Student: A lone arginine sits among the acidic residues of one helix in our target, an AsnC/Lrp ligand binding domain-containing transcription regulator from the TACK group.

The target sequence: MISVYILGKVGTGDELEVLDTFRDTAQVRKASLTYGTYDLCLETLFETMEELDDFLFNVVRKTPGITDTVTLVAAKTISKDS

The starting antibody Fv: VH: QVQLQESGPGLVKPSETLSLTCTVSGFSIKGFASHWVRQAPGKGLEWLGVILTEENPYYNTPFTSRLTISVDTSKNQFSLKLSSVTAADTAVYYCARPYLGGAIHWGQGTLVTVSS VL: EIVLTQSPDFQSVTPKEKVTITCRASQSVDYDLHWYQQKPDQSPKLLIKHVSKLESGIPSRFSGSGSGTDFTLTINSLEAEDAATYYCQQRDDYSWTFGQGTKLEIK

Tutor: All structures and binding effects here, however plausible, are computed rather than measured. H: and L: mark the heavy and light chains, target residues have no prefix, and numbering is sequential along each chain. Each variant is compared with the reference, the best design so far.

Student: Does H:F32Y with H:A33G make a stronger or weaker binder?

Tutor: A weaker one, by prediction. Either ring rests on Thr25 and Val59. Glycine keeps alanine's backbone hydrogen bond to Asp24 but loses its packing there, which may be the cost.

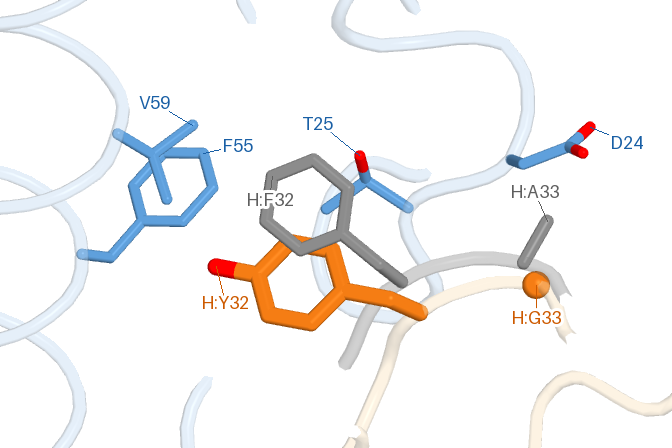
H:F32Y and H:A33G near Asp24, Thr25 and Val59, with old side chains gray, new ones orange and target residues blue. Here and below, any dashes link polar atoms that lie close in one sampled model; the discussion ignores those that don't recur across predictions.

Student: Would H:G31Y with H:L52Y bind less well?

Tutor: No, it is predicted to bind better, and becomes the reference. H:Tyr31 adds hydrogen bonds to Asp54 and Asn58 and packs against Phe55, Asn58 and Val59. Where leucine meets only Ala26, H:Tyr52 covers Asp24 through Ala26 and bonds to Arg23's backbone. Both rings plausibly help by burying more surface.

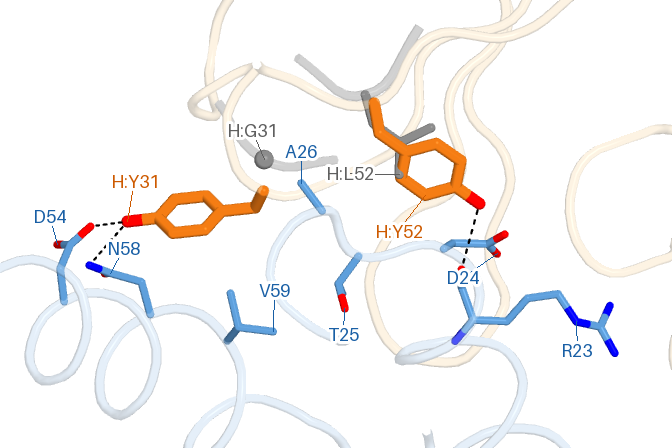
H:G31Y and H:L52Y near Arg23 through Ala26, Asp54 and Asn58.

Student: Could H:K30Q with H:F32H boost binding?

Tutor: No, predicted binding falls sharply. Neutral glutamine loses lysine's salt bridge to Asp54, and histidine only grazes Thr21, Asp24 and Thr25, where phenylalanine packs.

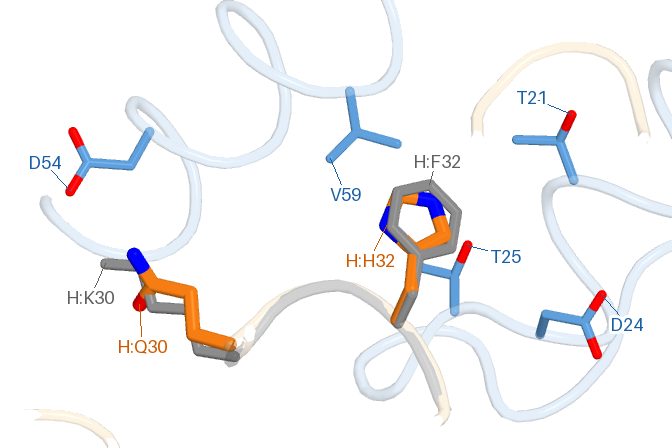
H:K30Q and H:F32H near Thr21, Thr25 and Asp54.

Student: Is binding lost with H:Y52A and L:R91H?

Tutor: Yes, modelled binding declines steeply. Alanine cannot span tyrosine's patch, and L:His91 trades the Asp20 salt bridge for contact with Arg23. Either loss could matter.

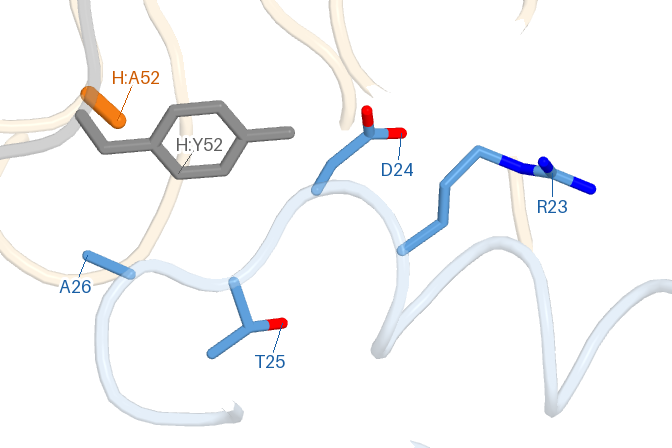
H:Y52A beside Arg23 through Ala26.

Student: Up, down or flat after H:E54D?

Tutor: Up, by prediction, so the edit carries forward. Glutamate has no steady contact, whereas H:Asp54 rests against Ala26. The charge is unchanged, so the shorter side chain probably fits better, although neighboring hydrogen bonds are lost.

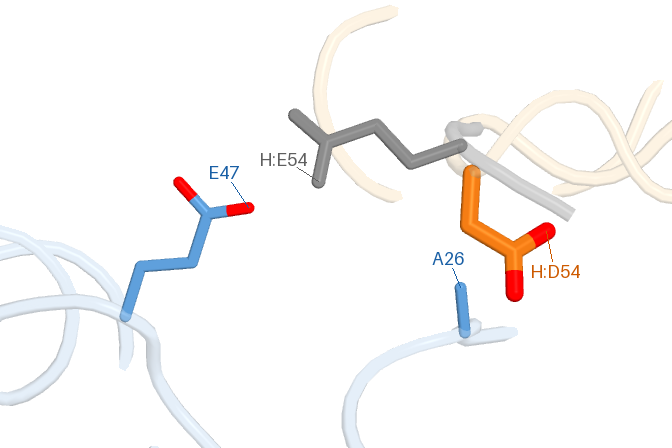
H:E54D with Ala26 and Glu47.

Student: Is the H:Y52R variant stronger or weaker?

Tutor: Far weaker in the model. Arginine keeps the bond to Arg23's backbone and adds a salt bridge to Asp24, but loses the ring's packing. Charge pairing apparently cannot replace that.

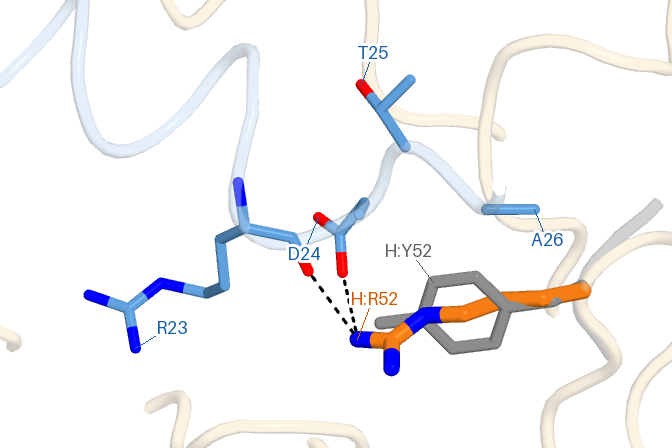
H:Y52R beside Arg23 and Asp24.

Student: Would H:Y52L bind less well?

Tutor: Yes, far less well, by prediction. Leucine holds none of tyrosine's contacts, and H:Ala33 loses its backbone bond to Asp24. Hydrophobicity alone seems insufficient.

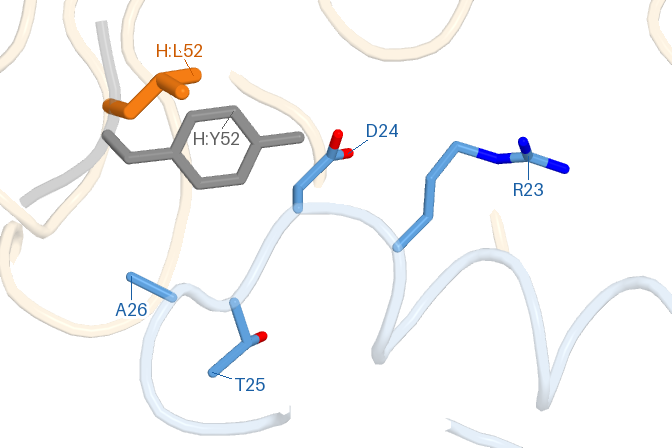
H:Y52L beside Arg23 through Ala26.

Student: Could H:F32R with L:H50E raise affinity?

Tutor: No, expected affinity drops greatly. Arginine leaves phenylalanine's place on Thr21 and Thr25 for Asp24. L:Glu50 loses histidine's hydrogen bond to Asp20 and puts a probably unwelcome negative charge beside Glu17.

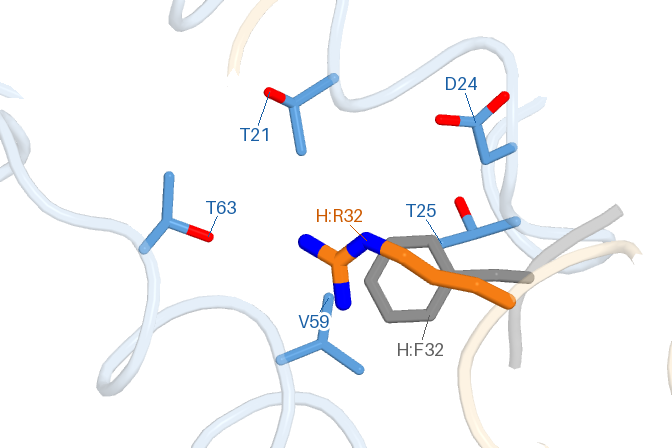
H:F32R near Thr21, Asp24 and Thr25.

Student: Do H:G101A and L:H50A cost binding?

Tutor: Yes, predicted binding declines. H:Ala101 keeps the backbone bond to Thr21 and adds contact with Pro64, but L:Ala50 gives up Glu17 and Asp20, the likelier cause.

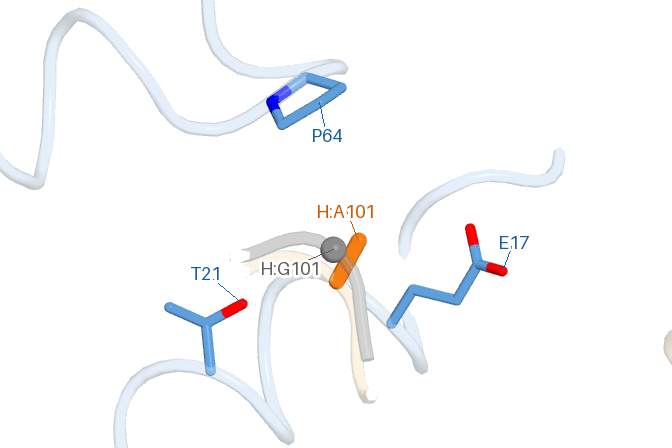
H:G101A near Thr21 and Pro64.

Student: Which way does binding go with H:K30N and H:Y52N?

Tutor: Far down, in the model. The Asp54 salt bridge disappears, and the small, polar H:Asn52 merely brushes Asp24 instead of covering tyrosine's patch.

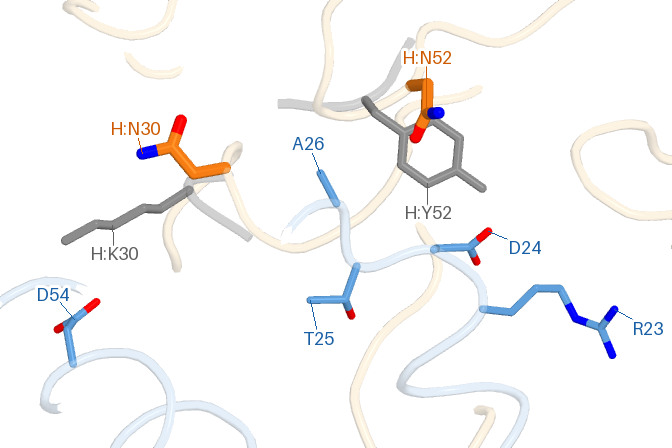
H:K30N and H:Y52N near Asp24 and Asp54.

Student: Does H:Y31F strengthen or weaken binding?

Tutor: Neither; predicted binding is about equal. Phenylalanine keeps the packing on Gln27, Asp54, Phe55 and Val59, so the hydroxyl's bond to Asp54 looks dispensable. The reference keeps tyrosine.

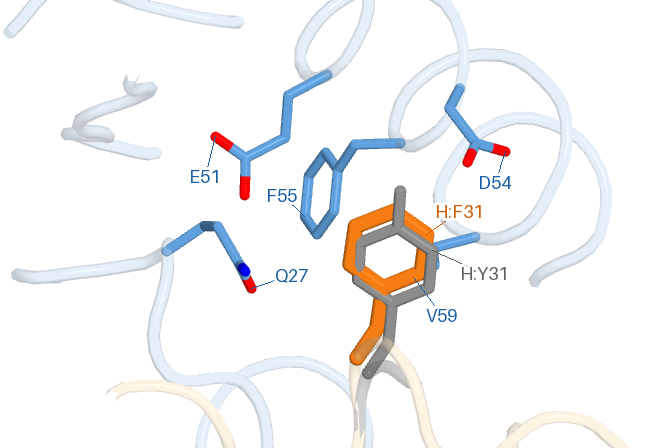
H:Y31F near Gln27, Asp54, Phe55 and Val59.

Student: Would H:A33G with H:D54E bind less well?

Tutor: Yes, that is the prediction. Glycine again loses the packing on Asp24, and glutamate loses Ala26, undoing an edit that helps on its own.

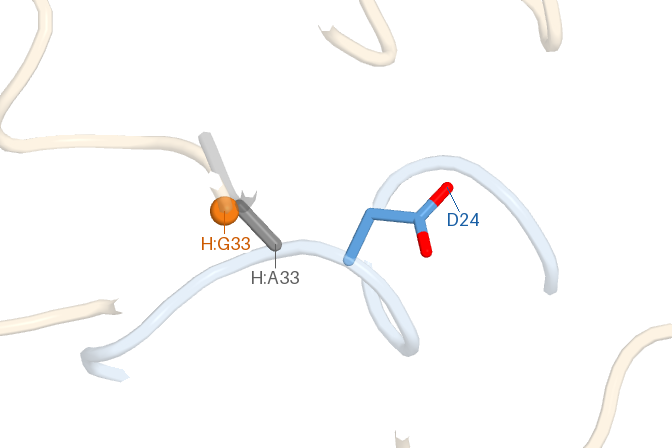
H:A33G beside Asp24.

Student: Could H:T53N with L:R91K boost binding?

Tutor: Yes, modelled binding improves, and this becomes the reference. Threonine hardly reaches the target, while H:Asn53's amide bonds to Gln27 and Ala26's backbone. L:Lys91 preserves the Asp20 salt bridge and adds packing against Arg23. The credit cannot be divided.

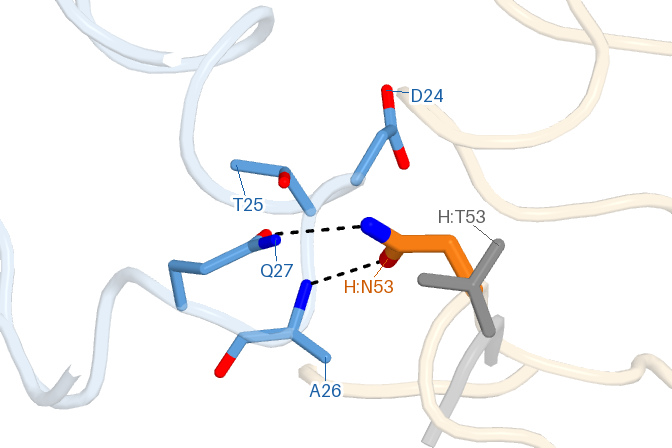
H:T53N near Ala26 and Gln27.

Student: Is binding lost with H:Y52L and H:D54P?

Tutor: Yes, computed binding declines. Leucine retains only Ala26 of tyrosine's partners, proline loses aspartate's contact there, and H:Asn53 no longer bonds to that backbone.

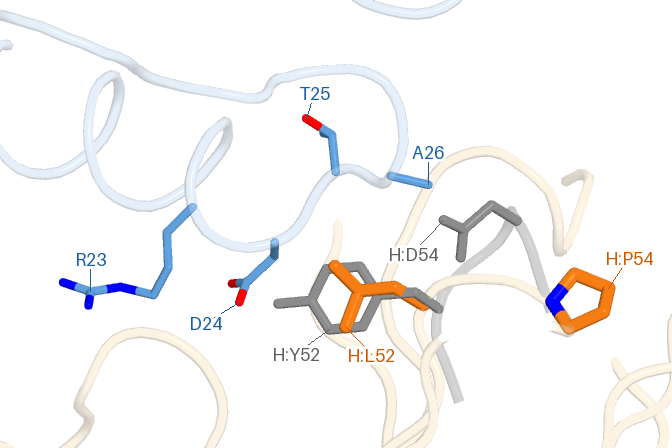
H:Y52L and H:D54P beside Arg23 through Ala26.

Student: Up, down or flat after H:P98E and H:G102R?

Tutor: Far down, by prediction. In the reference, proline rests on Asp24 and glycine skims Glu17, Asp20 and Thr21. The variant cannot be placed reliably, so repulsion from Asp24 or crowding by arginine is only a guess.

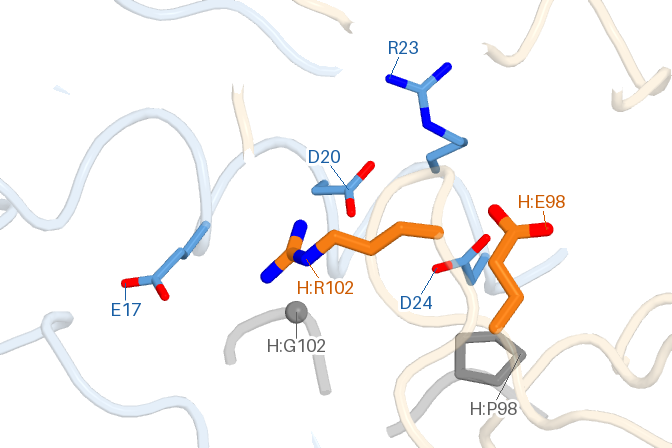
H:P98E and H:G102R laid onto the reference's pose, near Glu17, Asp20 and Asp24.

Student: Is H:G101R with L:K49R stronger or weaker?

Tutor: Neither; it is predicted to bind comparably, and the reference stands. H:Arg101 keeps the Thr21 bond and adds salt bridges to Asp14 and Glu17, while L:Arg49 pairs with Glu17 as lysine does. The contacts don't explain why nothing is gained.

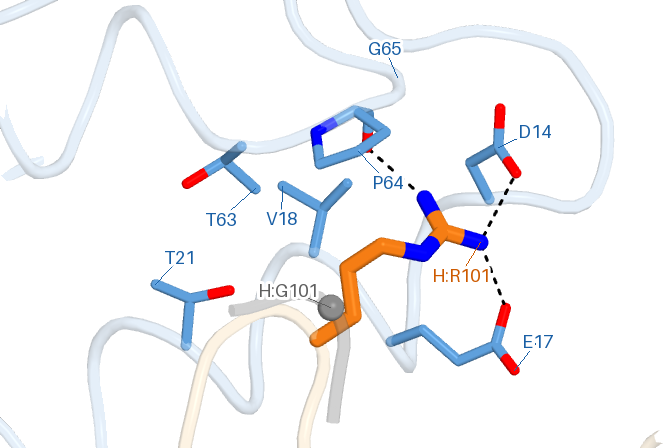
H:G101R near Asp14, Glu17 and Pro64.

Student: Would H:Y31Q with H:Y52K bind less well?

Tutor: Yes, far less well in the model. Glutamine retains some contact with Asp54, Asn58 and Val59, but lysine scarcely reaches Arg23, and H:Lys30 loses its salt bridge. Flexible chains seem poor substitutes for these rings.

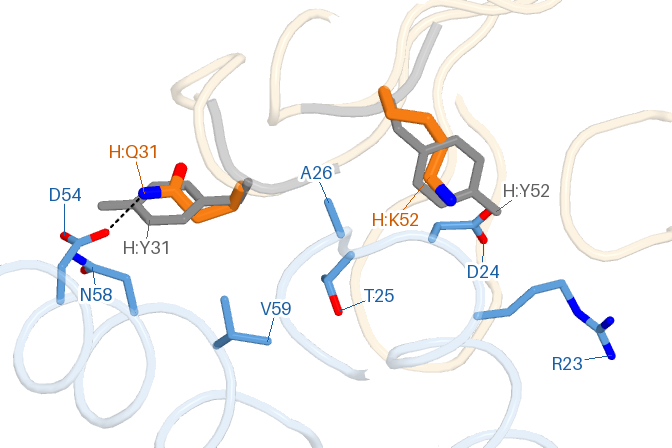
H:Y31Q and H:Y52K near Arg23, Asp54, Asn58 and Val59.

Student: Could H:Y31T with L:K91Y raise affinity?

Tutor: No, predicted affinity falls steeply. Threonine loses the ring's hold on Asp54, Asn58 and Val59, and L:Tyr91 offers Asp20 a hydrogen bond in place of a salt bridge.

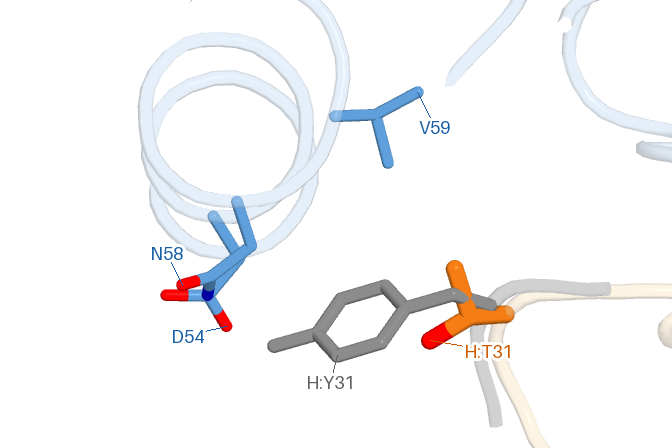
H:Y31T near Asp54, Asn58 and Val59.

Student: Which design comes out best?

Tutor: The one carrying H:G31Y, H:L52Y, H:T53N, H:E54D and L:R91K. It is predicted to bind far better than the start, with a confidently modelled interface.

Its sequence: VH: QVQLQESGPGLVKPSETLSLTCTVSGFSIKYFASHWVRQAPGKGLEWLGVIYNDENPYYNTPFTSRLTISVDTSKNQFSLKLSSVTAADTAVYYCARPYLGGAIHWGQGTLVTVSS VL: EIVLTQSPDFQSVTPKEKVTITCRASQSVDYDLHWYQQKPDQSPKLLIKHVSKLESGIPSRFSGSGSGTDFTLTINSLEAEDAATYYCQQKDDYSWTFGQGTKLEIK

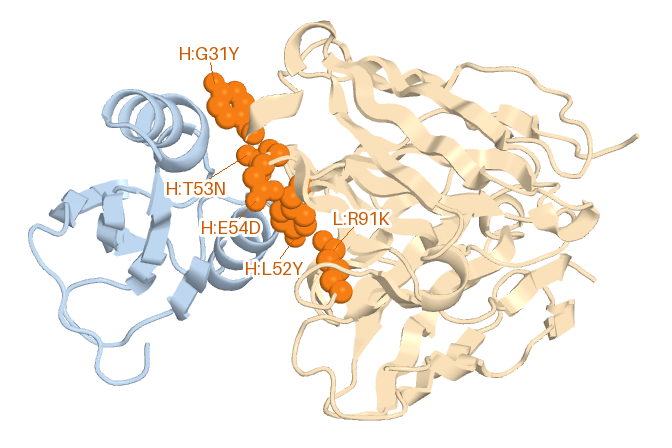
The final complex, with the target pale blue, the binder pale orange and changed side chains as orange spheres.

Student: What does this target want from a binder?

Tutor: The predictions favor aromatic rings around the Asp24 to Gln27 stretch. H:Tyr52 has the clearest support, combining broad packing with a bond to Arg23's backbone. Heavy position 31 takes tyrosine or phenylalanine against Asp54 and Val59, and heavy position 54 prefers aspartate to glutamate.

Paired edits suggest, less firmly, keeping H:Phe32 and H:Ala33 for packing, H:Asn53 for hydrogen bonds, and L:His50 against the acidic helix. They also favor positive charges at H:Lys30 and L:Lys91, facing Asp54 and Asp20 respectively.

The predictions disfavor swapping the rings for small or flexible side chains, or putting charges at H:Pro98 and H:Gly102 together. Extra salt bridges bring no reliable predicted gain, especially when they cost packing.